Biochemist: The target is an archaeal Roadblock/LAMTOR2 domain-containing protein, and the binder is a nanobody, numbered sequentially rather than by an antibody scheme.

Target: MMHMKALKEKLVTALEEMEASDPDIEASAVIRKDGLALASAIKHGDEGLIAAMSAAIYNIGSRAIKELSLGNIQRIMVNGKAGIIVMMGLDDKHILSVVTRPDSNMGLIITELTTTKEKLSKIL

Starting nanobody: QVQLVESGGGLVQAGGSLRLSCAASGSIFSAVLAGWYRQAPGKQRELVAAIFLDIYTLYADSVKGRFTLSRDNAKNTVYLQMNSLKPEDTAVYYCNVAVRRSYWGQGTQVTVSS

Structure prediction before any mutation:
């Protein structure tokens, strides 16, 4: 119980640091592949919906890469006119999911996500 | 707003069966997720079974072959058939449905006696 609060707090801190360093990242969450959010930094939107949607998309994408023999999944990017969702595996049970502005520099976003994934993986 | 009402929990002997029902006050046809999670005292809430995007059903390893998730879109109801129940299945079972928001029921207690 107490160490899970500390774990969640460390994860939220890492997400908030990422969002502070890149204001184009508008929301972020660490999501269990079973559809529950473990931690989030979200100003707008529903944490539960983001978690459920990210888990669904990531699990299907991971299966597609596996079934087509394309190695290990790296990331999924879904581009809408009002924003971009980027999802990246943290380990066998967890996903990093972020929402960015539509005009974001994707090279910088991916670099920031990769750095944050490394921090999150050490906490998880 | 969608309200979820769970029913079907209770006390049952090991090896017995229960059927949980989760009636939604609105359509669940377009749900991103519809299913059941459980929480035993002192443990984190864990997935039991859920349908994602009406394409993919995920079961916890501990319940595979014993539990079956189904839904009736006409009745906006999600069912969990629980067979061959074990004492370790004792928990509060929560219905979760995510459509435009994630909604949770209040929970229904399942107690399996040895």
């Amino acid at each position: 119980m107490m160490h899970m609060k500390a774990l969640k707090e460390k994860l939220v801190t890492a997400l908030e640091e990422m969002e502070a360093s890149d204001p184009d990242i508008e929301a972020s969450a660490v999501i269990r592949k079973d559809g529950l959010a473990l931690a989030s930094a979200i100003k707008h939107g529903d944490e539960g919906l983001i978690a459920a949607m990210s888990a669904a998309i990531y699990n299907i994408g991971s299966r597609a890469i596996k079934e087509l023999s394309l190695g290990n999944i790296q990331r999924i990017m879904v581009n809408g006119k009002a924003g971009i969702i980027v999802m990246m595996g943290l380990d066998d049970k967890h996903i990093l999911s972020v929402v960015t502005r539509p005009d974001s520099n994707m090279g910088l976003i991916i670099t920031e996500l990769t750095t944050t994934k490394e921090k999150l993986s050490k906490i998880l | 707003q969608v309200q979820l009402v769970e029913s079907g929990g209770g006390l049952v002997q090991a090896g017995g069966s229960l059927r949980l029902s989760c009636a939604a006050s609105g359509s669940i046809f377009s749900a991103v997720l519809a299913g059941w999670y459980r929480q035993a005292p002192g443990k984190q809430r864990e997935l039991v079974a859920a349908i994602f995007l009406d394409i993919y059903t995920l079961y916890a390893d501990s319940v595979k072959g014993r539990f079956t998730l189904s839904r009736d879109n006409a009745k906006n109801t999600v069912y969990l058939q629980m067979n061959s129940l074990k004492p370790e299945d004792t928990a509060v079972y929560y219905c979760n449905v995510a459509v435009r928001r994630s909604y949770w029921g209040q929970g229904t207690q399942v107690t399996v006696s040895s």

Where do they meet?

Structural biologist: At a largely nonpolar helical surface of the target, including G48, L49, A52, M53 and A56, beside loop residues D34, G35, L36 and D46. All structures and binding outcomes here are computed, and none is measured.

Biochemist: Does the first candidate, V32→I/L58→F, lose or gain predicted affinity?

Structural biologist: It loses a great deal. Binder V32, in CDR1, rests against target L49, A52 and M53, while binder L58 only grazes the target loop. Both grow, so crowding is possible, but no reliable pose emerges to confirm it.

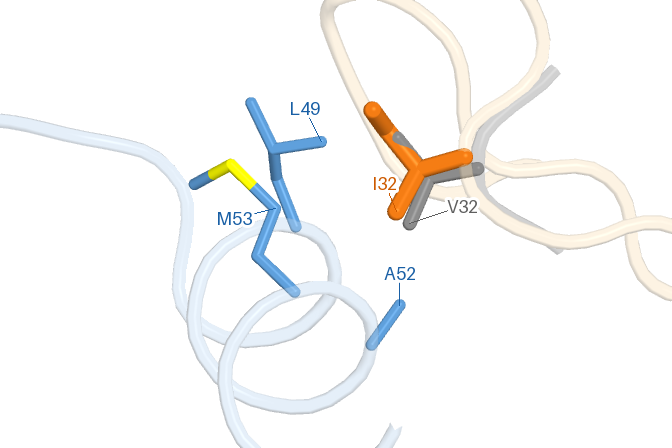
V32→I beside target L49, A52 and M53, with the old side chain gray, the new one orange and target residues blue. These views use one predicted model apiece and draw its polar contacts as dashes; the discussion ignores those that don't recur across predictions.

Biochemist: Does R101→N/S102→V weaken or strengthen the modelled association?

Structural biologist: It weakens it sharply. In CDR3, R101 forms a salt bridge with target D46, which also hydrogen-bonds to the binder backbone at S102. Asparagine removes the positive charge and valine adds branching, though their contacts are uncertain.

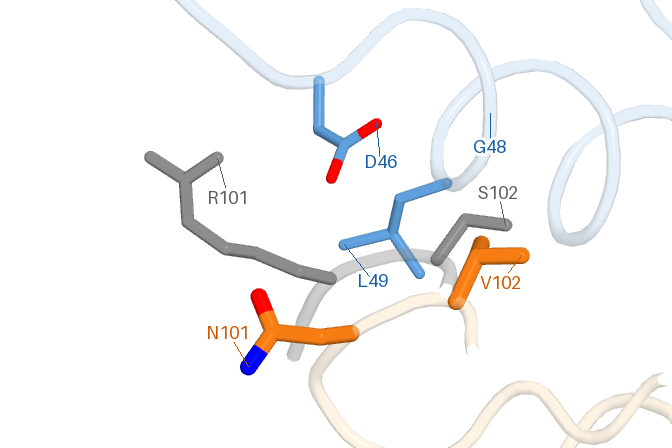
R101→N/S102→V near target D46, G48 and L49.

Biochemist: Does L33→R/S102→G improve predicted binding?

Structural biologist: No, it is far worse, without a dependable pose. Binder L33 lies against target A52, a methyl group that offers arginine's charge no partner. Glycine may also loosen CDR3.

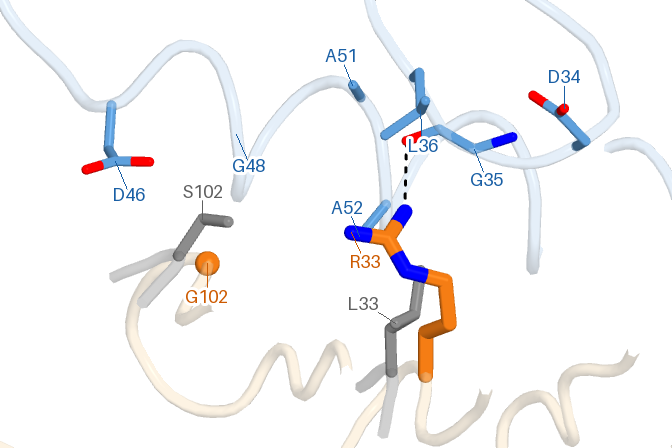
L33→R/S102→G near target D34, D46, G48 and A52.

Biochemist: How does V32→R/S102→G compare with the start?

Structural biologist: It is expected to bind much worse. Its placement is unresolved, but a long, charged arginine seems ill-suited to valine's nonpolar patch. The glycine could share the blame.

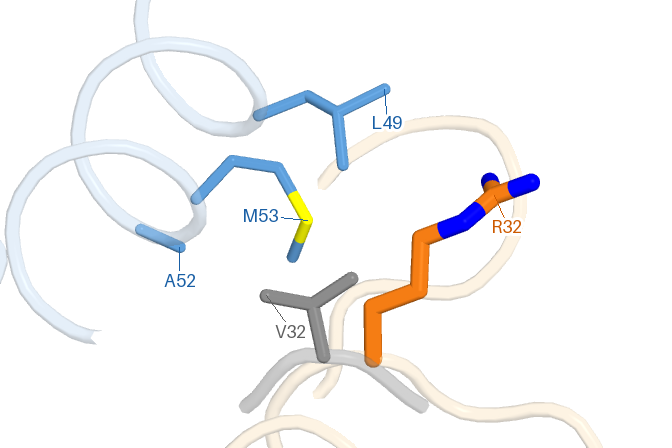
V32→R beside target L49, A52 and M53.

Biochemist: Does F52→L/R100→F lose or gain computed affinity?

Structural biologist: It loses affinity. Binder F52, in CDR2, covers target G35 and A56, whereas binder R100 only brushes target L49. Leucine may cover that surface less well than a flat ring, although the new pose is uncertain.

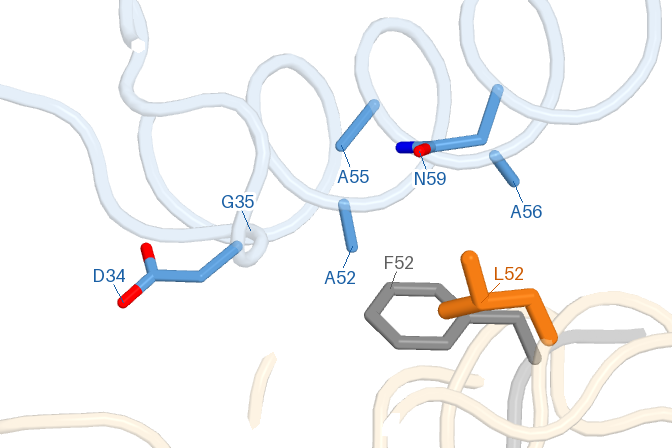
F52→L near target D34, G35 and A56.

Biochemist: Does V99→L/S102→Q weaken or strengthen the predicted association?

Structural biologist: It strengthens it, making this the current lead. Binder position 99 still only skims target L49. Glutamine trades position 102's backbone bond to target D46 for hydrogen bonds to the target backbone at G35 and G48. Its longer reach plausibly outweighs losing binder R101's salt bridge and binder V32's contact with target L49, though neither mutation appears alone.

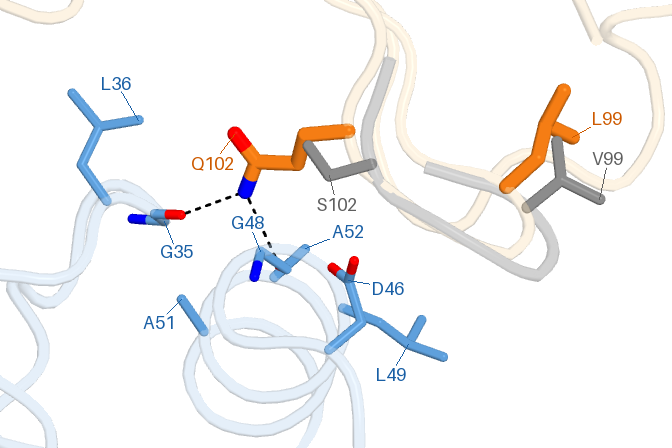
V99→L/S102→Q near target G35, D46, G48 and L49.

Biochemist: Is F52→Y/Q102→S predicted to bind better?

Structural biologist: No, much worse. Tyrosine adds a hydrogen bond to target D34's backbone, and binder R101 regains its salt bridge. Serine, however, loses both of glutamine's hydrogen bonds, which may matter more.

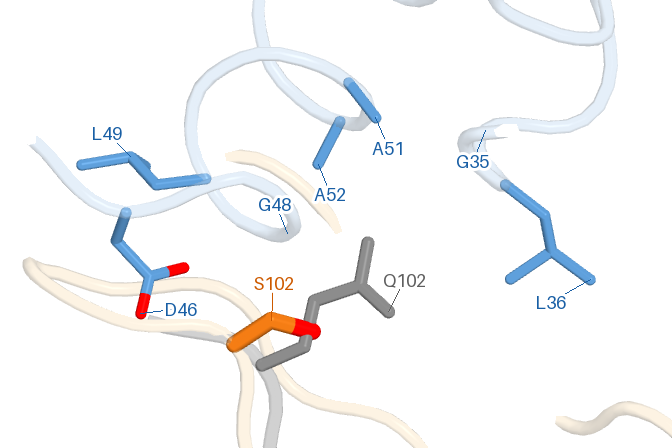
Q102→S near target G35, D46 and G48.

Biochemist: How does L33→F/Q102→S compare with the current lead?

Structural biologist: Modelled binding is far poorer. Phenylalanine still touches target A52, but binder V32 no longer does, and binder Y56 loses its hydrogen bond to target N59. Position 102 exchanges glutamine's bonds for a backbone bond to target D46. Either mutation could be responsible.

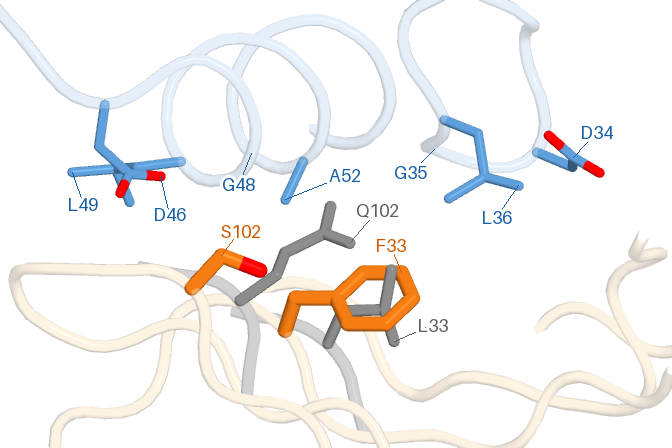
L33→F/Q102→S near target G35, D46, G48 and A52.

Biochemist: Does F52→I/R100→T lose or gain expected affinity?

Structural biologist: It loses heavily. Isoleucine keeps target A56 and, along with binder L53, reaches target I60, while position 100 stays peripheral. Binder L33 leaves target A52, so the added contacts may come at the expense of central packing.

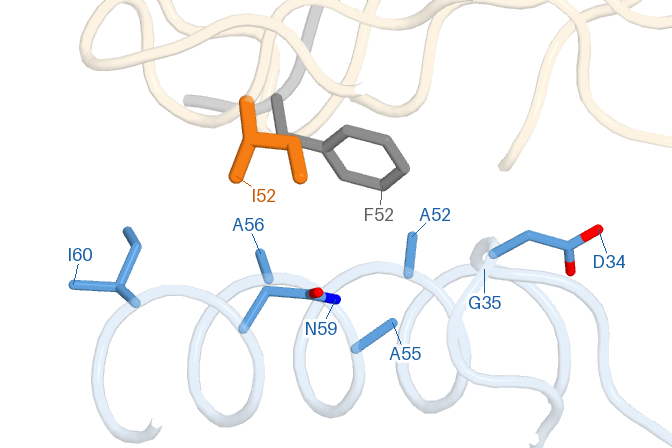
F52→I near target A52, A56 and I60.

Biochemist: Does L33→Y/Y56→N weaken or strengthen the computed association?

Structural biologist: It weakens it greatly, leaving no trustworthy pose. Binder Y56 lies against target N59 and I60, which the shorter asparagine may struggle to reach. Tyrosine at binder position 33 could also crowd target A52.

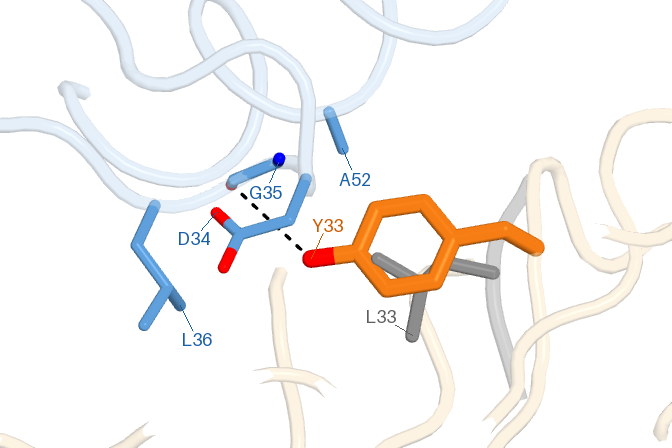
L33→Y near target D34, L36 and A52.

Biochemist: Does R101→S/Q102→S improve modelled binding?

Structural biologist: No, it drops steeply. Both serines hydrogen-bond to target D46, S102 through its backbone, but that apparently cannot replace glutamine's bonds to target G35 and G48.

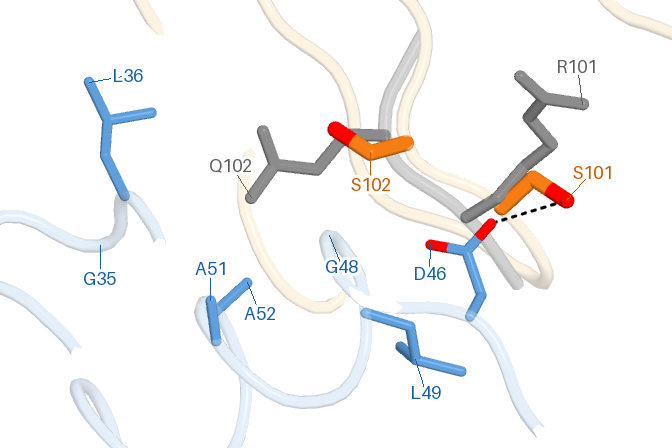
R101→S/Q102→S near target G35, D46 and G48.

Biochemist: After V32→F/Y56→K, how does the binder compare?

Structural biologist: Predicted binding is far below the current lead's, and the contacts are unresolved. Phenylalanine may be too large for valine's place against target A52 and M53, while lysine removes the ring beside target N59 and I60.

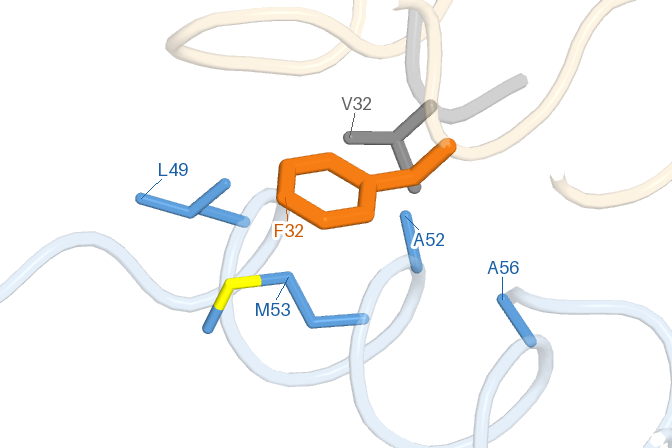
V32→F beside target L49, A52, M53 and A56.

Biochemist: Does I55→D/A98→L lose or gain predicted affinity?

Structural biologist: It suffers a large loss. Binder I55 and A98 hardly touch target I60 and A52, respectively. Charge near the former or bulk near the latter could be costly, but there is no reliable pose to tell.

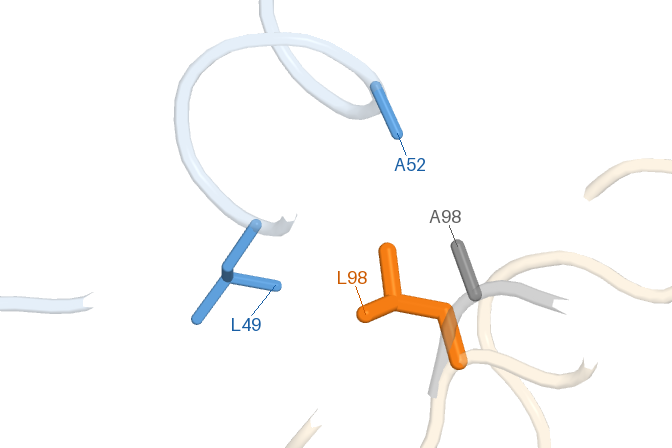
A98→L near target L49 and A52.

Biochemist: Does I55→L/Y56→F weaken or strengthen the modelled association?

Structural biologist: It strengthens it, and both mutations join the current lead. Binder position 55 remains marginal. Phenylalanine gives up the hydrogen bond to target N59 but sits against target A56 as well as N59 and I60. That suggests nonpolar coverage matters more here than the hydroxyl, although leucine may contribute.

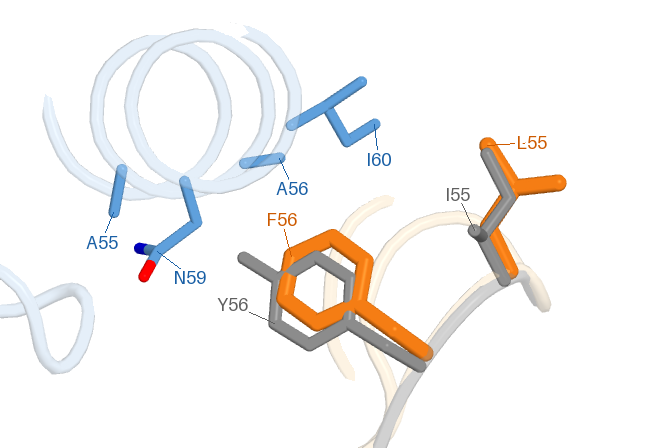
I55→L/Y56→F near target A56, N59 and I60.

Biochemist: Is R101→H/Q102→E expected to bind better?

Structural biologist: No, far worse, with no convincing pose. Glutamate cannot donate hydrogen bonds to backbone carbonyls as glutamine can. Together, the mutations also make CDR3 more negative near target D46, possibly causing repulsion.

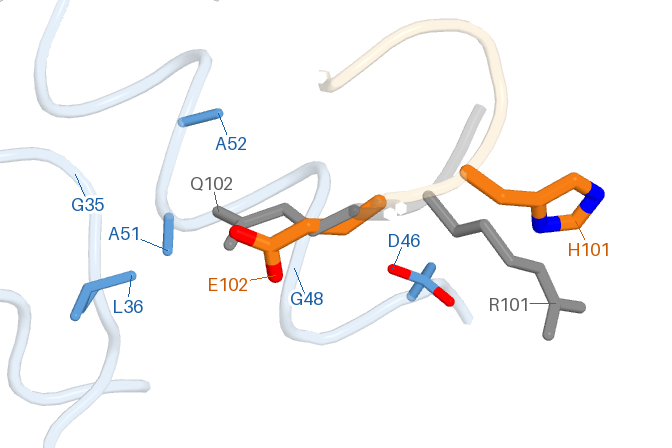
R101→H/Q102→E laid onto the earlier design's pose, near target G35, D46 and G48.

Biochemist: How does F29→S/F52→Y compare with the current lead?

Structural biologist: It is predicted to bind better and takes over. Binder position 29 has no stable target contact either way. Tyrosine keeps target A56, leans on target D34 and hydrogen-bonds to its backbone. Binder Y37 also gains packing there, while binder L47 loses a backbone bond. Tyrosine is the likelier contributor, which suggests the earlier F52→Y/Q102→S candidate suffers mainly from losing glutamine.

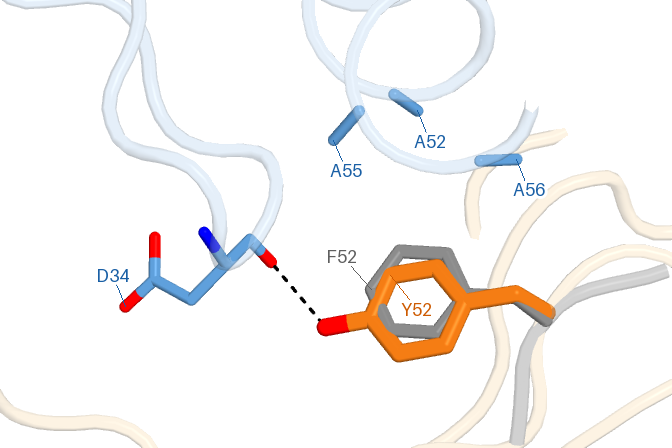
F52→Y near target D34, A52 and A56.

Biochemist: Does L53→F/R100→K lose or gain computed affinity?

Structural biologist: It loses a lot. Phenylalanine touches target M53 and A56 as leucine does, and lysine stays peripheral. Binder Y52 loses its packing against target D34, but the contacts hardly explain so large a drop.

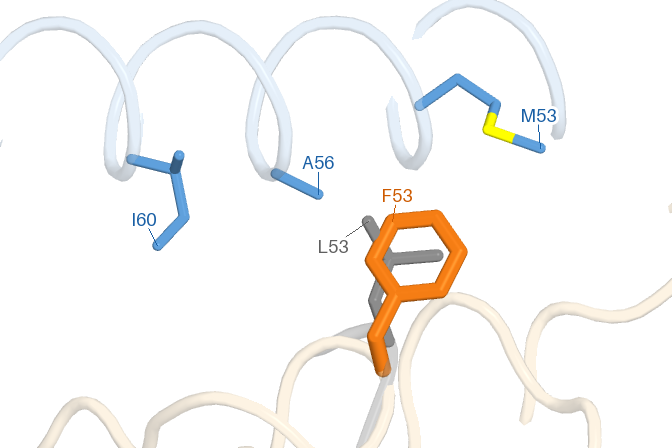
L53→F near target M53, A56 and I60.

Biochemist: Does V32→N/L53→Y weaken or strengthen the predicted association?

Structural biologist: It weakens it severely. Both original side chains meet target M53, whose hydrophobic surface probably suits them better than a polar amide and a bulky phenol. The new arrangement is uncertain.

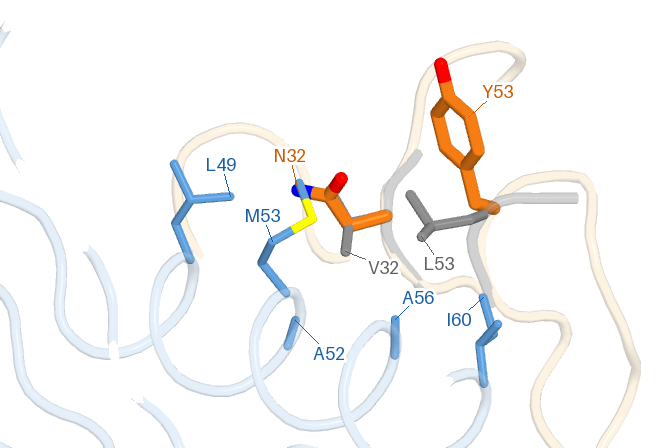
V32→N/L53→Y laid onto the earlier design's pose, near target A52, M53 and A56.

Biochemist: Does Y52→K/R101→H improve modelled binding?

Structural biologist: No, it is much worse. Lysine exchanges tyrosine's contacts with target D34 for hydrogen bonds to target N59 and the K33 backbone, and histidine bonds to target D46. Meanwhile, binder L33, L53 and F56 each lose a helix contact. The new polar bonds apparently cannot repay that packing.

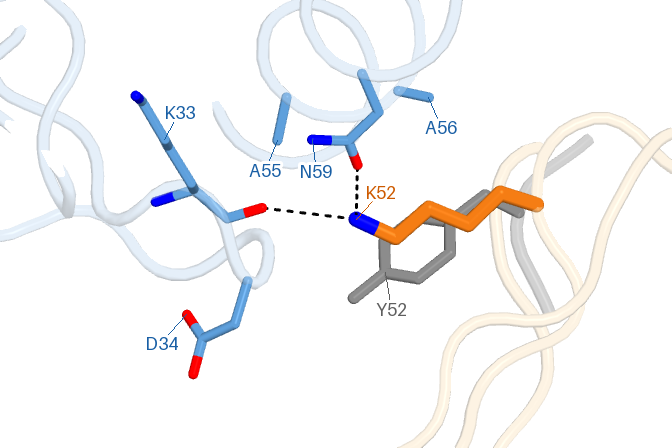
Y52→K near target K33, D34, A56 and N59.

Biochemist: Which candidate is best overall?

Structural biologist: The one carrying F29→S/F52→Y/I55→L/Y56→F/V99→L/S102→Q. It has a confidently modelled interface and is predicted to bind far better than the start.

Final nanobody: QVQLVESGGGLVQAGGSLRLSCAASGSISSAVLAGWYRQAPGKQRELVAAIYLDLFTLYADSVKGRFTLSRDNAKNTVYLQMNSLKPEDTAVYYCNVALRRQYWGQGTQVTVSS

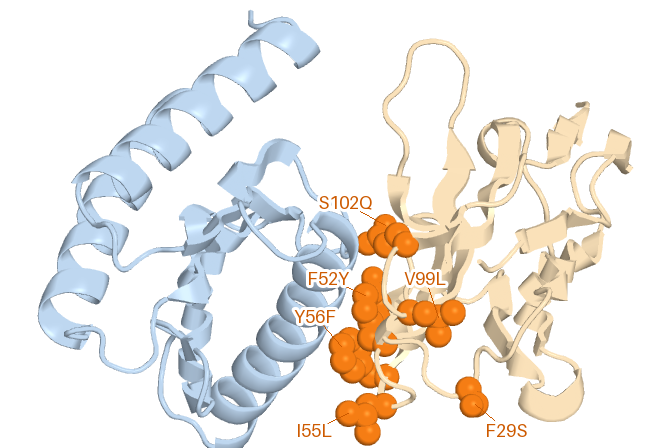
The final complex, with the target pale blue, the binder pale orange and side chains that differ from the start as orange spheres.

Biochemist: So what does this target want from a binder?

Structural biologist: The predictions favor nonpolar packing on its helix and hydrogen bonds to its backbone. Binder V32, L33 and L53 supply aliphatic side chains for target A52, M53 and A56, and binder F56 extends a ring to target I60. Binder Y52 offers a hydroxyl to target D34, and binder Q102 an amide to target G35 and G48. The unmutated framework contributes too: Y37, L47 and W104 meet the target loop, while Q44 and R45 reach target M4 and R32.

Because the mutations come in pairs, individual preferences remain inferences. Still, the predictions disfavor added bulk or polarity at binder positions 32, 33 and 53, removing the rings at 52 or 56, replacing glutamine at 102, and gaining polar bonds at the cost of helix packing.